A Nanobody Against a RelE/ParE Family Toxin from Duganella

The target is a type II toxin-antitoxin system toxin of the RelE/ParE family, from the bacterium Duganella; the chain shown may be one domain of it. In such systems a partner antitoxin normally holds the toxin in check. The binder is a nanobody, a single antibody domain that reaches its target mainly through three loops, CDR1, CDR2 and CDR3. Both chains are numbered sequentially from their first residue.

Target sequence: MTLPITFDPAATADVVDAVHWYEGQRKGLGARFYAEMTRVVKLAAAHPLRYPLTQSDIRRISLHRFPYSIYFRVEPKRLVVLAVFHARRNPSRLTP

Starting binder sequence: EVQLVESGGGLVQAGGSLRLSCVASGITIRDNIMAWYRQPPGNERDWVATIFMDGTYYADSVKGRFTVSRDNAKNTLYLQMNSLEPEDTATYYCWDFENAIWGQGTLVTVSS

The predicted pose of the binder on its target:
């Protein structure tokens, strides 16, 4: 089962910020970040219940080559990406 | 096999408008992170605007004057440029972050 993927507006902003930050560090690095982020989100969508809950109904999957985690919720008919945060960032936006 | 082809550039007077197009082939641009960059004469490429999903993002220098959009049915990215200034003179490129490719560019010259 592979769920359709939706990004919350705040999560789209997280992705754009990260991509531009990495591209500013080194030409091509933003593209590598995006490719890894996309691969990991698709993996979560293919196996949505495999990944651990962090709080309430929010699950987390981490990137391999970048110090970022993807926070998502599994809904009956879709996976919703809620945040894409640097590992050292406090995930306060996700706190109820 | 993946190509981005920009068009719509030209000579325009300050205060004028242009709409640039970037037609993609070999890929589908739907929901992909895509951007416009520009290279002024003798300078490096500068970021102009980015679109990801339904979100649009702009450099401070173009906010309120430029609008990025896409037409998924035509597999085409657009940049609407209004209130053009001589400082907007540059070759404009579209960029596909997923495939890490540039188009050939389209020249915009803004005269005073």
């Amino acid at each position: 089962m592979t769920l359709p993927i939706t990004f919350d507006p705040a999560a789209t902003a997280d992705v754009v910020d990260a991509v531009h930050w990495y591209e500013g560090q080194r030409k091509g690095l933003g593209a590598r970040f995006y490719a890894e982020m996309t691969r990991v989100v698709k993996l979560a969508a293919a196996h949505p219940l495999r990944y651990p809950l962090t709080q309430s109904d929010i699950r987390r999957i981490s990137l391999h080559r970048f110090p970022y985690s993807i926070y998502f919720r599994v809904e009956p008919k879709r996976l919703v990406v809620l945040a894409v945060f640097h590992a050292r960032r406090n995930p306060s936006r996700l706190t109820p | 096999e993946v190509q981005l082809v920009e068009s719509g550039g030209g000579l325009v007077q300050a205060g004028g408008s242009l709409r640039l197009s970037c037609v993609a082939s070999g890929i589908t641009i739907r929901d992909n992170i895509m951007a416009w960059y520009r290279q002024p004469p003798g300078n490096e490429r500068d970021w102009v605007a980015t679109i990801f999903m339904d979100g649009t993002y702009y450099a401070d220098s173009v906010k309120g004057r430029f609008t990025v959009s896409r037409d998924n049915a035509k597999n085409t990215l657009y940049l609407q440029m209004n209130s053009l200034e001589p400082e907007d003179t540059a070759t404009y490129y579209c960029w596909d972050f997923e495939n890490a490719i540039w188009g050939q560019g389209t020249l915009v010259t803004v005269s005073s």

The structures and outcomes described here are all computed by a prediction model; none has been measured in an assay.

The site lies mostly on target helices. Its center is greasy, with V15, V16 and V19 beside the ring of Y34, and F7 on a neighboring strand. T12 and H20 add polar groups that can hydrogen-bond, and E23 and K27 bring charge at one side. In the starting design, the binder's I33 (CDR1) sits against V16, V19 and Y34, while F52 (CDR2) covers T12, V15, V16 and Y34. Also in CDR2, M53 meets F7 and T12, T50 hydrogen-bonds to H20, and Y57 hydrogen-bonds to T12. F97 and E98 (CDR3) touch V19 and Y34 respectively, and W47, from the framework, rests on H20. Each trial below alters the running best, which at first is this starting design.

Trial 1 is T50R, in CDR2. The consequence for complex formation with the target is a predicted loss, and a large one, so the running best stays. T50 is a small residue that touches the target's V16 and hydrogen-bonds to H20. The model cannot place R50 reliably, so its new contacts are unknown. A likely reason is that a long, charged side chain suits this snug spot beside a valine poorly.

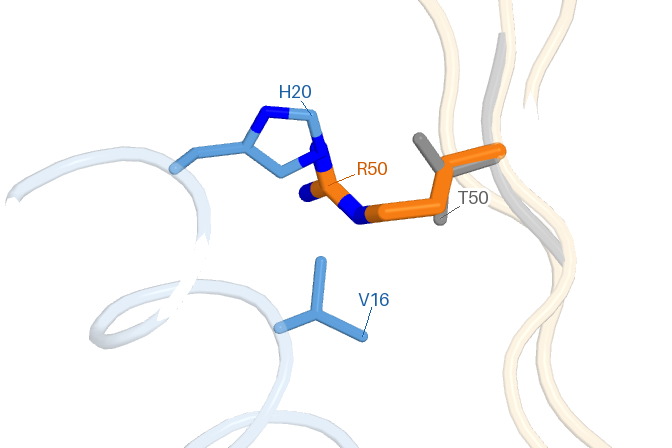
T50R, with the changed binder laid onto the earlier pose, near target residues V16 and H20; the old side chain is gray, the new one orange and the target blue. These views use one predicted model apiece and draw its polar contacts as dashes; only those that persist from model to model count as bonds in the text.

Trial 2 joins I33W in CDR1 with A100I in CDR3. The call is much worse predicted binding, and neither change is kept. I33 lies against the target's V16, V19 and Y34, whereas A100 only grazes A31. Neither replacement settles into a dependable position. Both are larger than what they replace, so crowding is a plausible cause, but the trial cannot say which change does the harm.

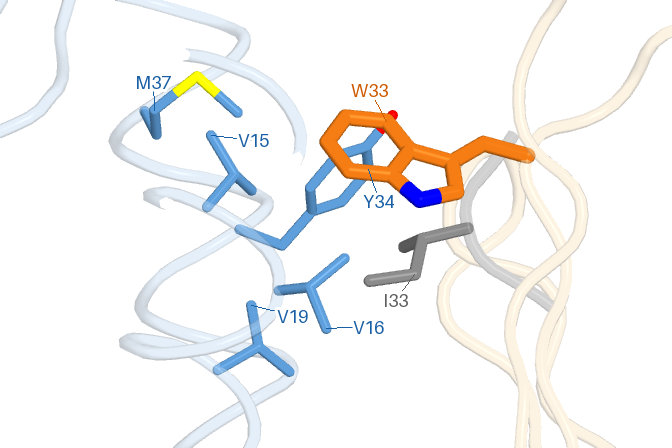
I33W beside target residues V15, V16, V19, Y34 and M37.

Trial 3 is I33T, a single change in CDR1. Scoring suggests far poorer binding to the target, and I33 remains. The greasy isoleucine held against V16, V19 and Y34 gives way to a smaller, partly polar threonine whose placement the model leaves uncertain. The loss probably reflects how little a hydroxyl-bearing side chain offers two valines.

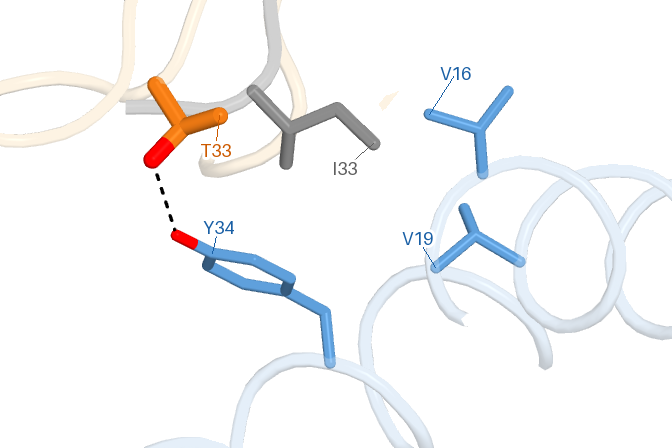
I33T beside target residues V16, V19 and Y34.

Trial 4 is R30E, also in CDR1. Its consequence is essentially preserved binding, as predicted, and the running best is left unchanged. Neither R30 nor E30 keeps a lasting contact with the target, so even a reversal of charge has little to act on. W47 does pick up a hydrogen bond to the target's H20, but without a clear change in outcome.

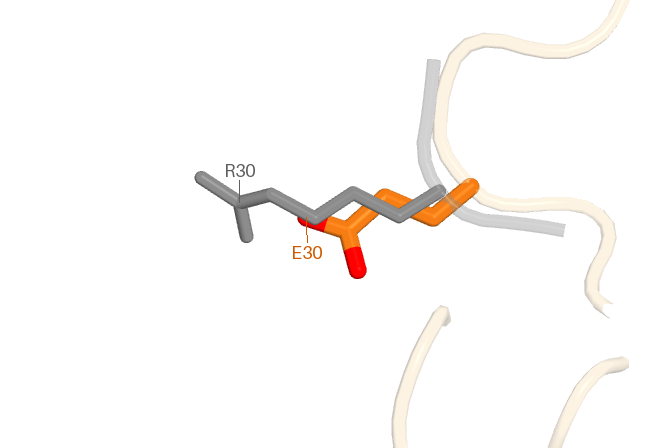
R30E in CDR1, with no target residue close enough to be drawn.

Trial 5 joins Y57L in CDR2 with F97P in CDR3. The reading is a probable loss in affinity, predicted to be large, and both changes are dropped. Y57 hydrogen-bonds to the target's T12 and lies on A13 and V16; F97 touches V19. The positions of L57 and P97 are both unreliable in the model. Leucine cannot replace the hydrogen bond from tyrosine's hydroxyl, which may contribute, but the two changes are not separated here.

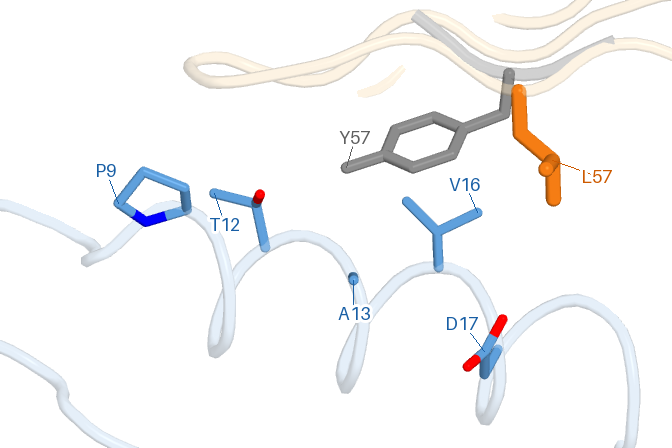
Y57L, with the changed binder laid onto the earlier pose, near target residues P9, T12, A13, V16 and D17.

Trial 6 is N32D, in CDR1. For complex formation with the target, the consequence is a predicted gain, and D32 is carried forward into the running best. The side chain itself hardly changes its surroundings: asparagine and aspartate alike only brush the target's Y34. Elsewhere, the side chain of Y57 gains a hydrogen bond to the backbone of A13. How a new negative charge at position 32 would bring this about is not evident from the contacts.

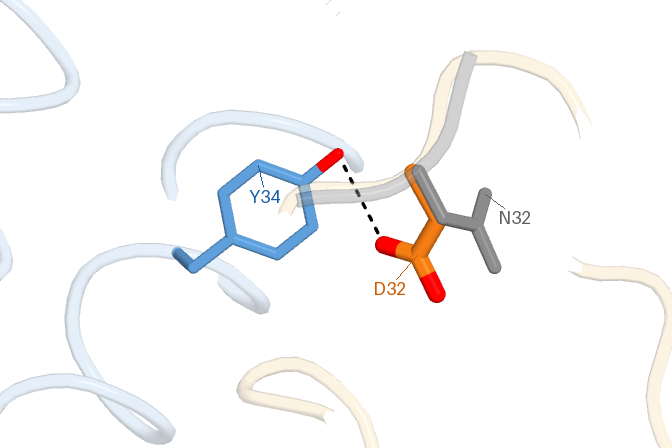
N32D beside target residue Y34.

Trial 7 is F52Y, in CDR2. The call is worse predicted binding, so F52 stays. In the running best, F52 covers the target's F7, T12, V15, V16 and Y34. Y52 keeps all of these except F7. E98 gains a hydrogen bond to Y34, while Y57 loses its bond to the backbone of A13. The added hydroxyl is probably a poor fit for so greasy a surface.

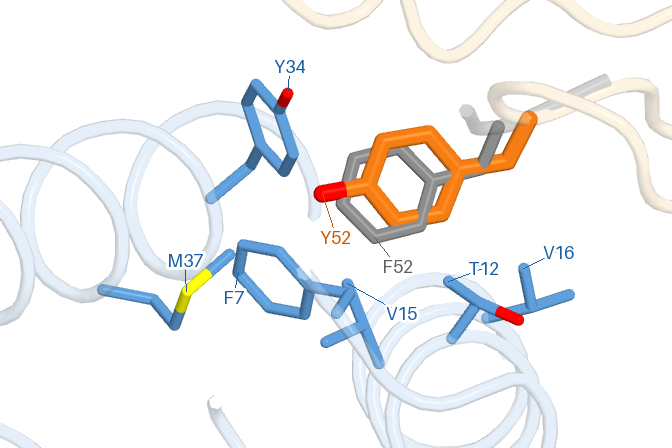
F52Y beside target residues F7, T12, V15, V16, Y34 and M37.

Trial 8 is F52K, at the same CDR2 position. Scoring suggests much poorer binding to the target, and F52 again remains. The phenylalanine's broad contact with F7, T12, V15, V16 and Y34 is replaced by a lysine with no trustworthy placement. A flexible, positively charged chain is likely to be costly to bury against valines and aromatic rings.

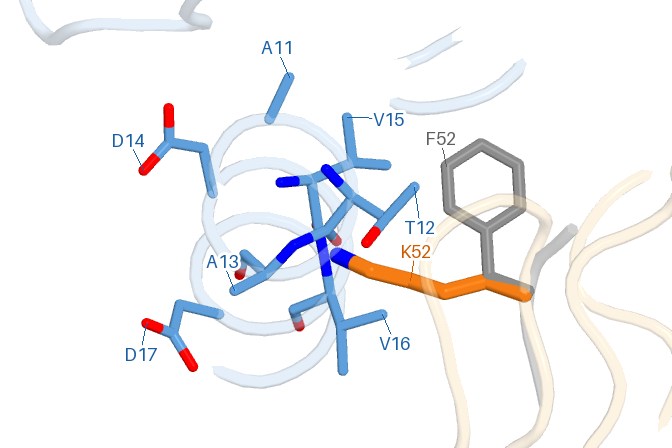
F52K, with the changed binder laid onto the earlier pose, near target residues A11, T12, A13, D14, V15, V16 and D17.

Trial 9 joins I33M in CDR1 with M53L in CDR2. The consequence is strengthened binding, as predicted, and both changes enter the running best. M33 keeps the contacts of I33 with the target's V16, V19 and Y34 and adds H20; L53 keeps F7 and T12. Y37, in the framework, now hydrogen-bonds to H20 and also lies against E23. In exchange, F52 leaves F7, Y57 gives up its bond to the backbone of A13, and E98 moves off Y34. Methionine's longer reach may help at position 33, but the pair's gain cannot be divided between its members.

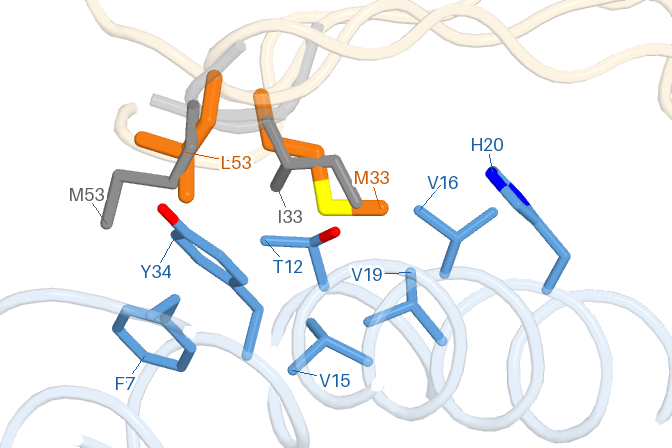
I33M and M53L beside target residues F7, T12, V15, V16, V19, H20 and Y34.

Trial 10 is Y57L, now on its own. The reading is a probable loss in affinity, again predicted to be large, and Y57 is retained. L57 still touches the target's V16 but loses A13 and the hydrogen bond to T12. The whole binder shifts: Y37 loses its contacts with H20 and E23, while the binder's D31 forms a salt bridge with K42 and a backbone hydrogen bond to Y34, and F52 returns to F7. The missing hydroxyl is the likeliest root of the trouble, since the new contacts do not make up for it.

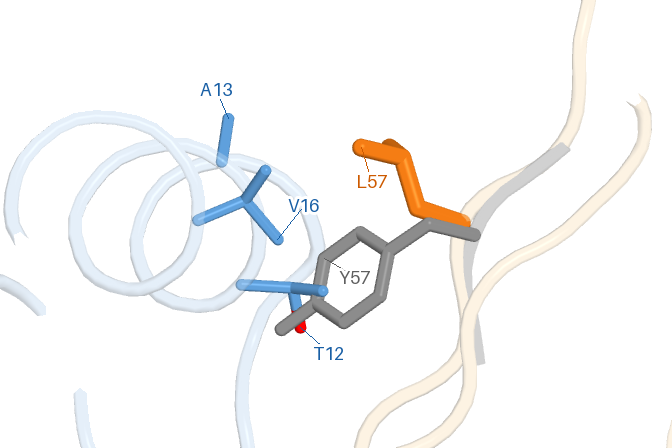
Y57L, with the old binder laid onto the new pose, near target residues T12, A13 and V16.

Trial 11 is M33Y, in CDR1. Its consequence for complex formation is a predicted loss, and M33 stays. Y33 lies on the target's V15, V16, V19 and Y34 but no longer on H20. F97 gains E23, while Y37 loses its packing and hydrogen bond to H20, and W47 loses its hydrogen bond there too. A bulky, rigid ring may disturb the neighbors that meet this histidine.

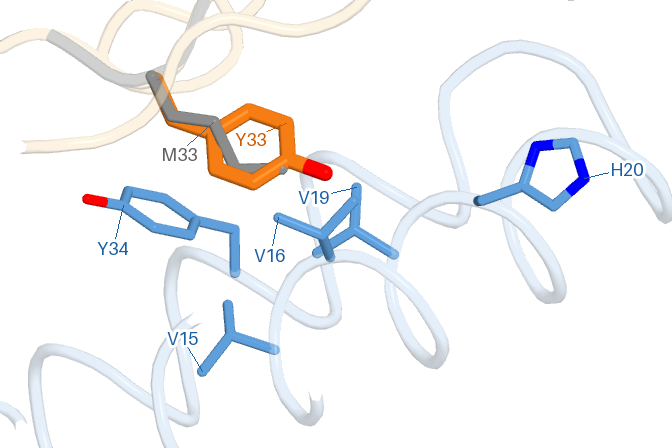
M33Y beside target residues V15, V16, V19, H20 and Y34.

Trial 12 is F97V, in CDR3. The call is better predicted binding, and V97 joins the running best. F97 spreads over the target's V19, H20, G30, A31 and Y34, whereas V97 touches only Y34. W95, nearby in the same loop, now settles on V19, H20 and G30. The smaller side chain probably leaves room for the tryptophan to take over much of that surface.

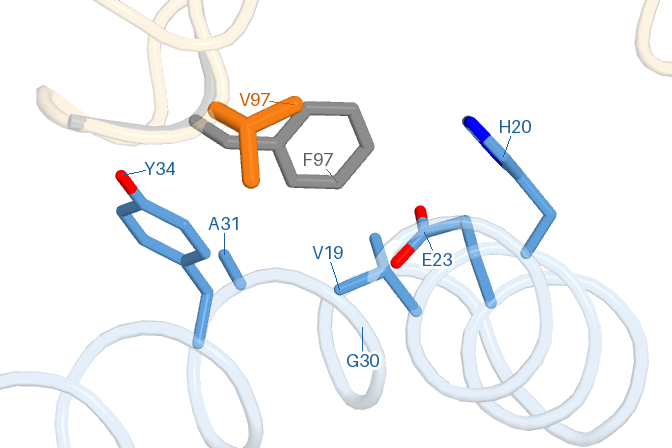
F97V beside target residues V19, H20, E23, G30, A31 and Y34.

Trial 13 joins V97L with E98I, neighbors in CDR3. Scoring suggests far poorer binding to the target, and neither is kept. L97 gains V19 and A31 while keeping Y34. I98 still touches Y34 but, having no polar group in its side chain, cannot replace the hydrogen bond E98 makes to that tyrosine. Y57 also loses its hydrogen bond to T12, L53 leaves T12, and Y37 leaves E23. The damage cannot be assigned to one change.

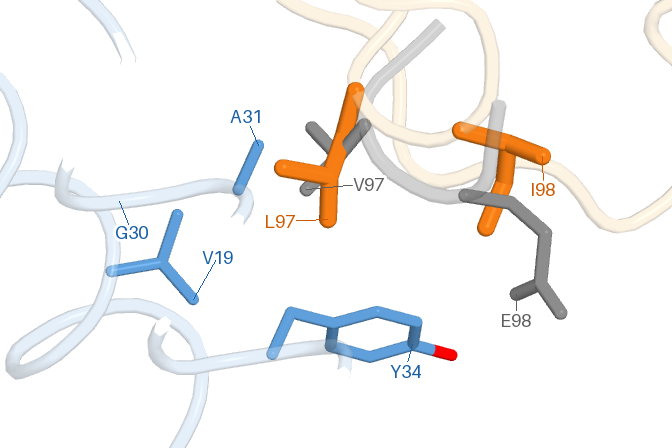
V97L and E98I beside target residues V19, G30, A31 and Y34.

Trial 14 is V97M, alone in CDR3. The consequence is weakened binding, as predicted, and V97 remains. M97 touches more of the target than valine does, adding V19, G30 and A31 to Y34, and W47 reaches V16. Yet E98 no longer packs on Y34, and W102 leaves K27. Extra bulk at this position probably costs its neighbors more than it earns.

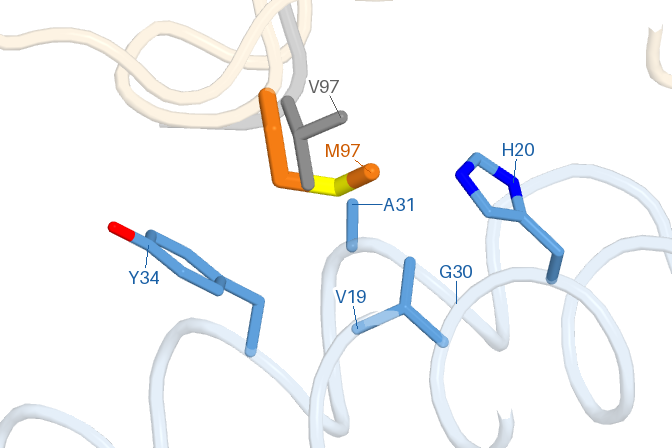
V97M beside target residues V19, H20, G30, A31 and Y34.

Trial 15 is W95F, in CDR3. The reading is probably no real difference in predicted affinity, and W95 stays in the running best. W95 covers the target's V19, H20, E23, G30 and A31, while the smaller F95 holds only E23. V97 picks up V19, and L53 leaves T12. So much lost contact might be expected to matter; the contacts do not explain why it does not.

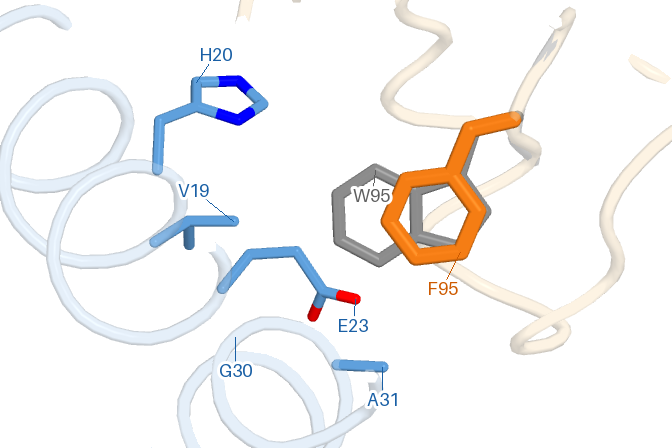
W95F beside target residues V19, H20, E23, G30 and A31.

Trial 16 is A35M, at the end of CDR1. For complex formation, the consequence is a large predicted loss, and A35 is retained. Alanine merely skims the target's H20; M35 gains V19, and M33 gains V15. Against that, Y37 loses its packing on H20 and E23, and W47 loses its hydrogen bond to H20. The longer side chain probably crowds the framework residues around it.

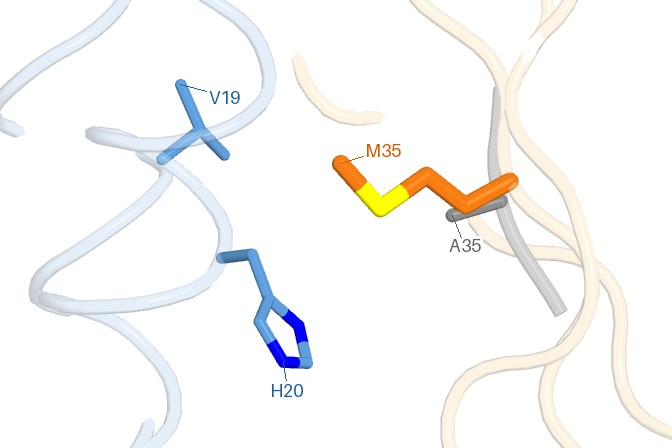
A35M beside target residues V19 and H20.

Trial 17 joins T50V with F52Y, both in CDR2. The call is worse predicted binding, and neither is adopted. V50 still touches the target's V16 but loses H20, including the hydrogen bond, which valine's side chain cannot make. Y52 keeps the contacts of F52. Y57 loses its hydrogen bond to T12, and W95 leaves H20. F52Y is also unfavorable alone in an earlier background, so the share owed to T50V stays open.

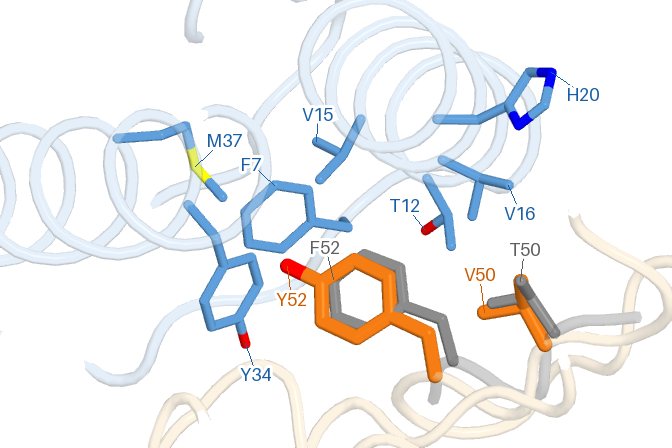
T50V and F52Y beside target residues F7, T12, V15, V16, H20, Y34 and M37.

Trial 18 joins Y57K in CDR2 with W95N in CDR3. Scoring suggests much poorer binding to the target, and the running best stands. K57 forms a salt bridge with the target's D17 and touches V16 and H20, but gives up A13 and the hydrogen bond to T12. N95 holds nothing steadily. The binder shifts, and Y37 loses H20 and E23, despite new hydrogen bonds from D54 to T12 and from the backbone of M33 to Y34. Two broad aromatic side chains disappear together, so their effects cannot be told apart.

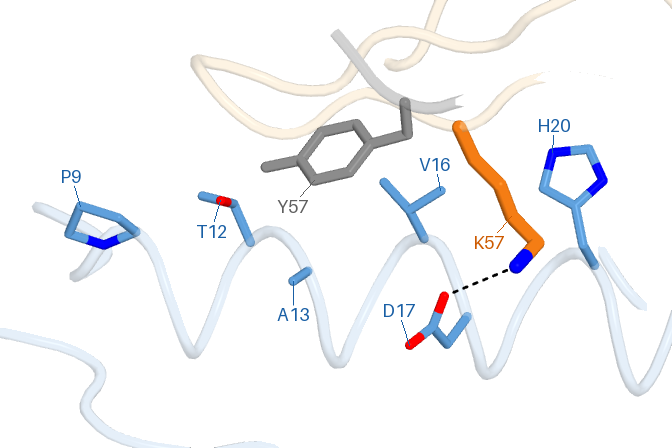
Y57K beside target residues P9, T12, A13, V16, D17 and H20.

The overall best is therefore the design that emerges from trial 12, carrying N32D, I33M, M53L and F97V. It is predicted to bind far better than the starting design.

Final binder sequence: EVQLVESGGGLVQAGGSLRLSCVASGITIRDDMMAWYRQPPGNERDWVATIFLDGTYYADSVKGRFTVSRDNAKNTLYLQMNSLEPEDTATYYCWDVENAIWGQGTLVTVSS

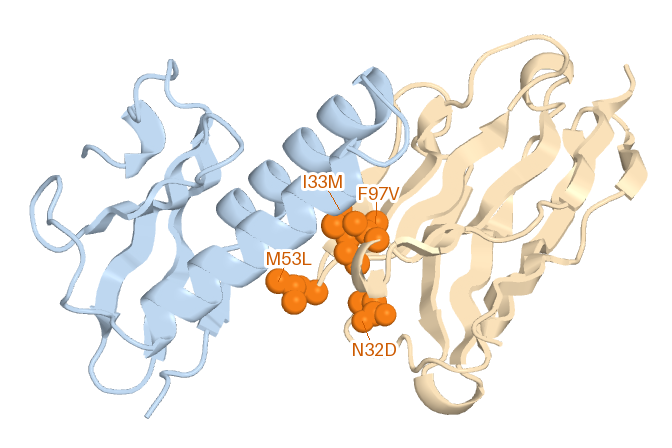
The whole final complex, with the target in pale blue, the binder in pale orange and the side chains that differ from the start as orange spheres.

What the predictions favor here is a greasy center framed by a few well-placed polar contacts. Position 52 wants phenylalanine against T12, V15, V16 and Y34; tyrosine is worse and lysine much worse. Position 33 wants a flexible or compact greasy side chain: isoleucine serves, methionine arrives with a gain shared with M53L, and threonine and tyrosine both lose ground. Position 53 accepts methionine or leucine against F7 and T12, with no evidence to separate them.

Position 57 wants tyrosine, for its hydrogen bond to T12 and its contact with A13 and V16. Threonine at 50 pairs with H20; arginine is strongly disfavored, and valine is doubtful because it is tried only alongside F52Y. Position 97 favors small valine over phenylalanine or methionine. An aromatic residue suits position 95, where phenylalanine does about as well as tryptophan. E98 appears worth keeping for its hydrogen bond to Y34, though it is never changed alone.

The framework matters too. Y37 and W47 meet H20, and R45 forms a salt bridge with E23 although K27, of like charge, lies close by. None of these three is varied, so their importance is only inferred. Position 35 should stay small. Position 30 seems indifferent to charge, and aspartate is preferred at 32 for reasons the contacts leave unclear. Above all, the predictions warn against charge or excess bulk in the tight central spots, and against counting contacts alone: a side chain that touches more of the target can still make the design worse.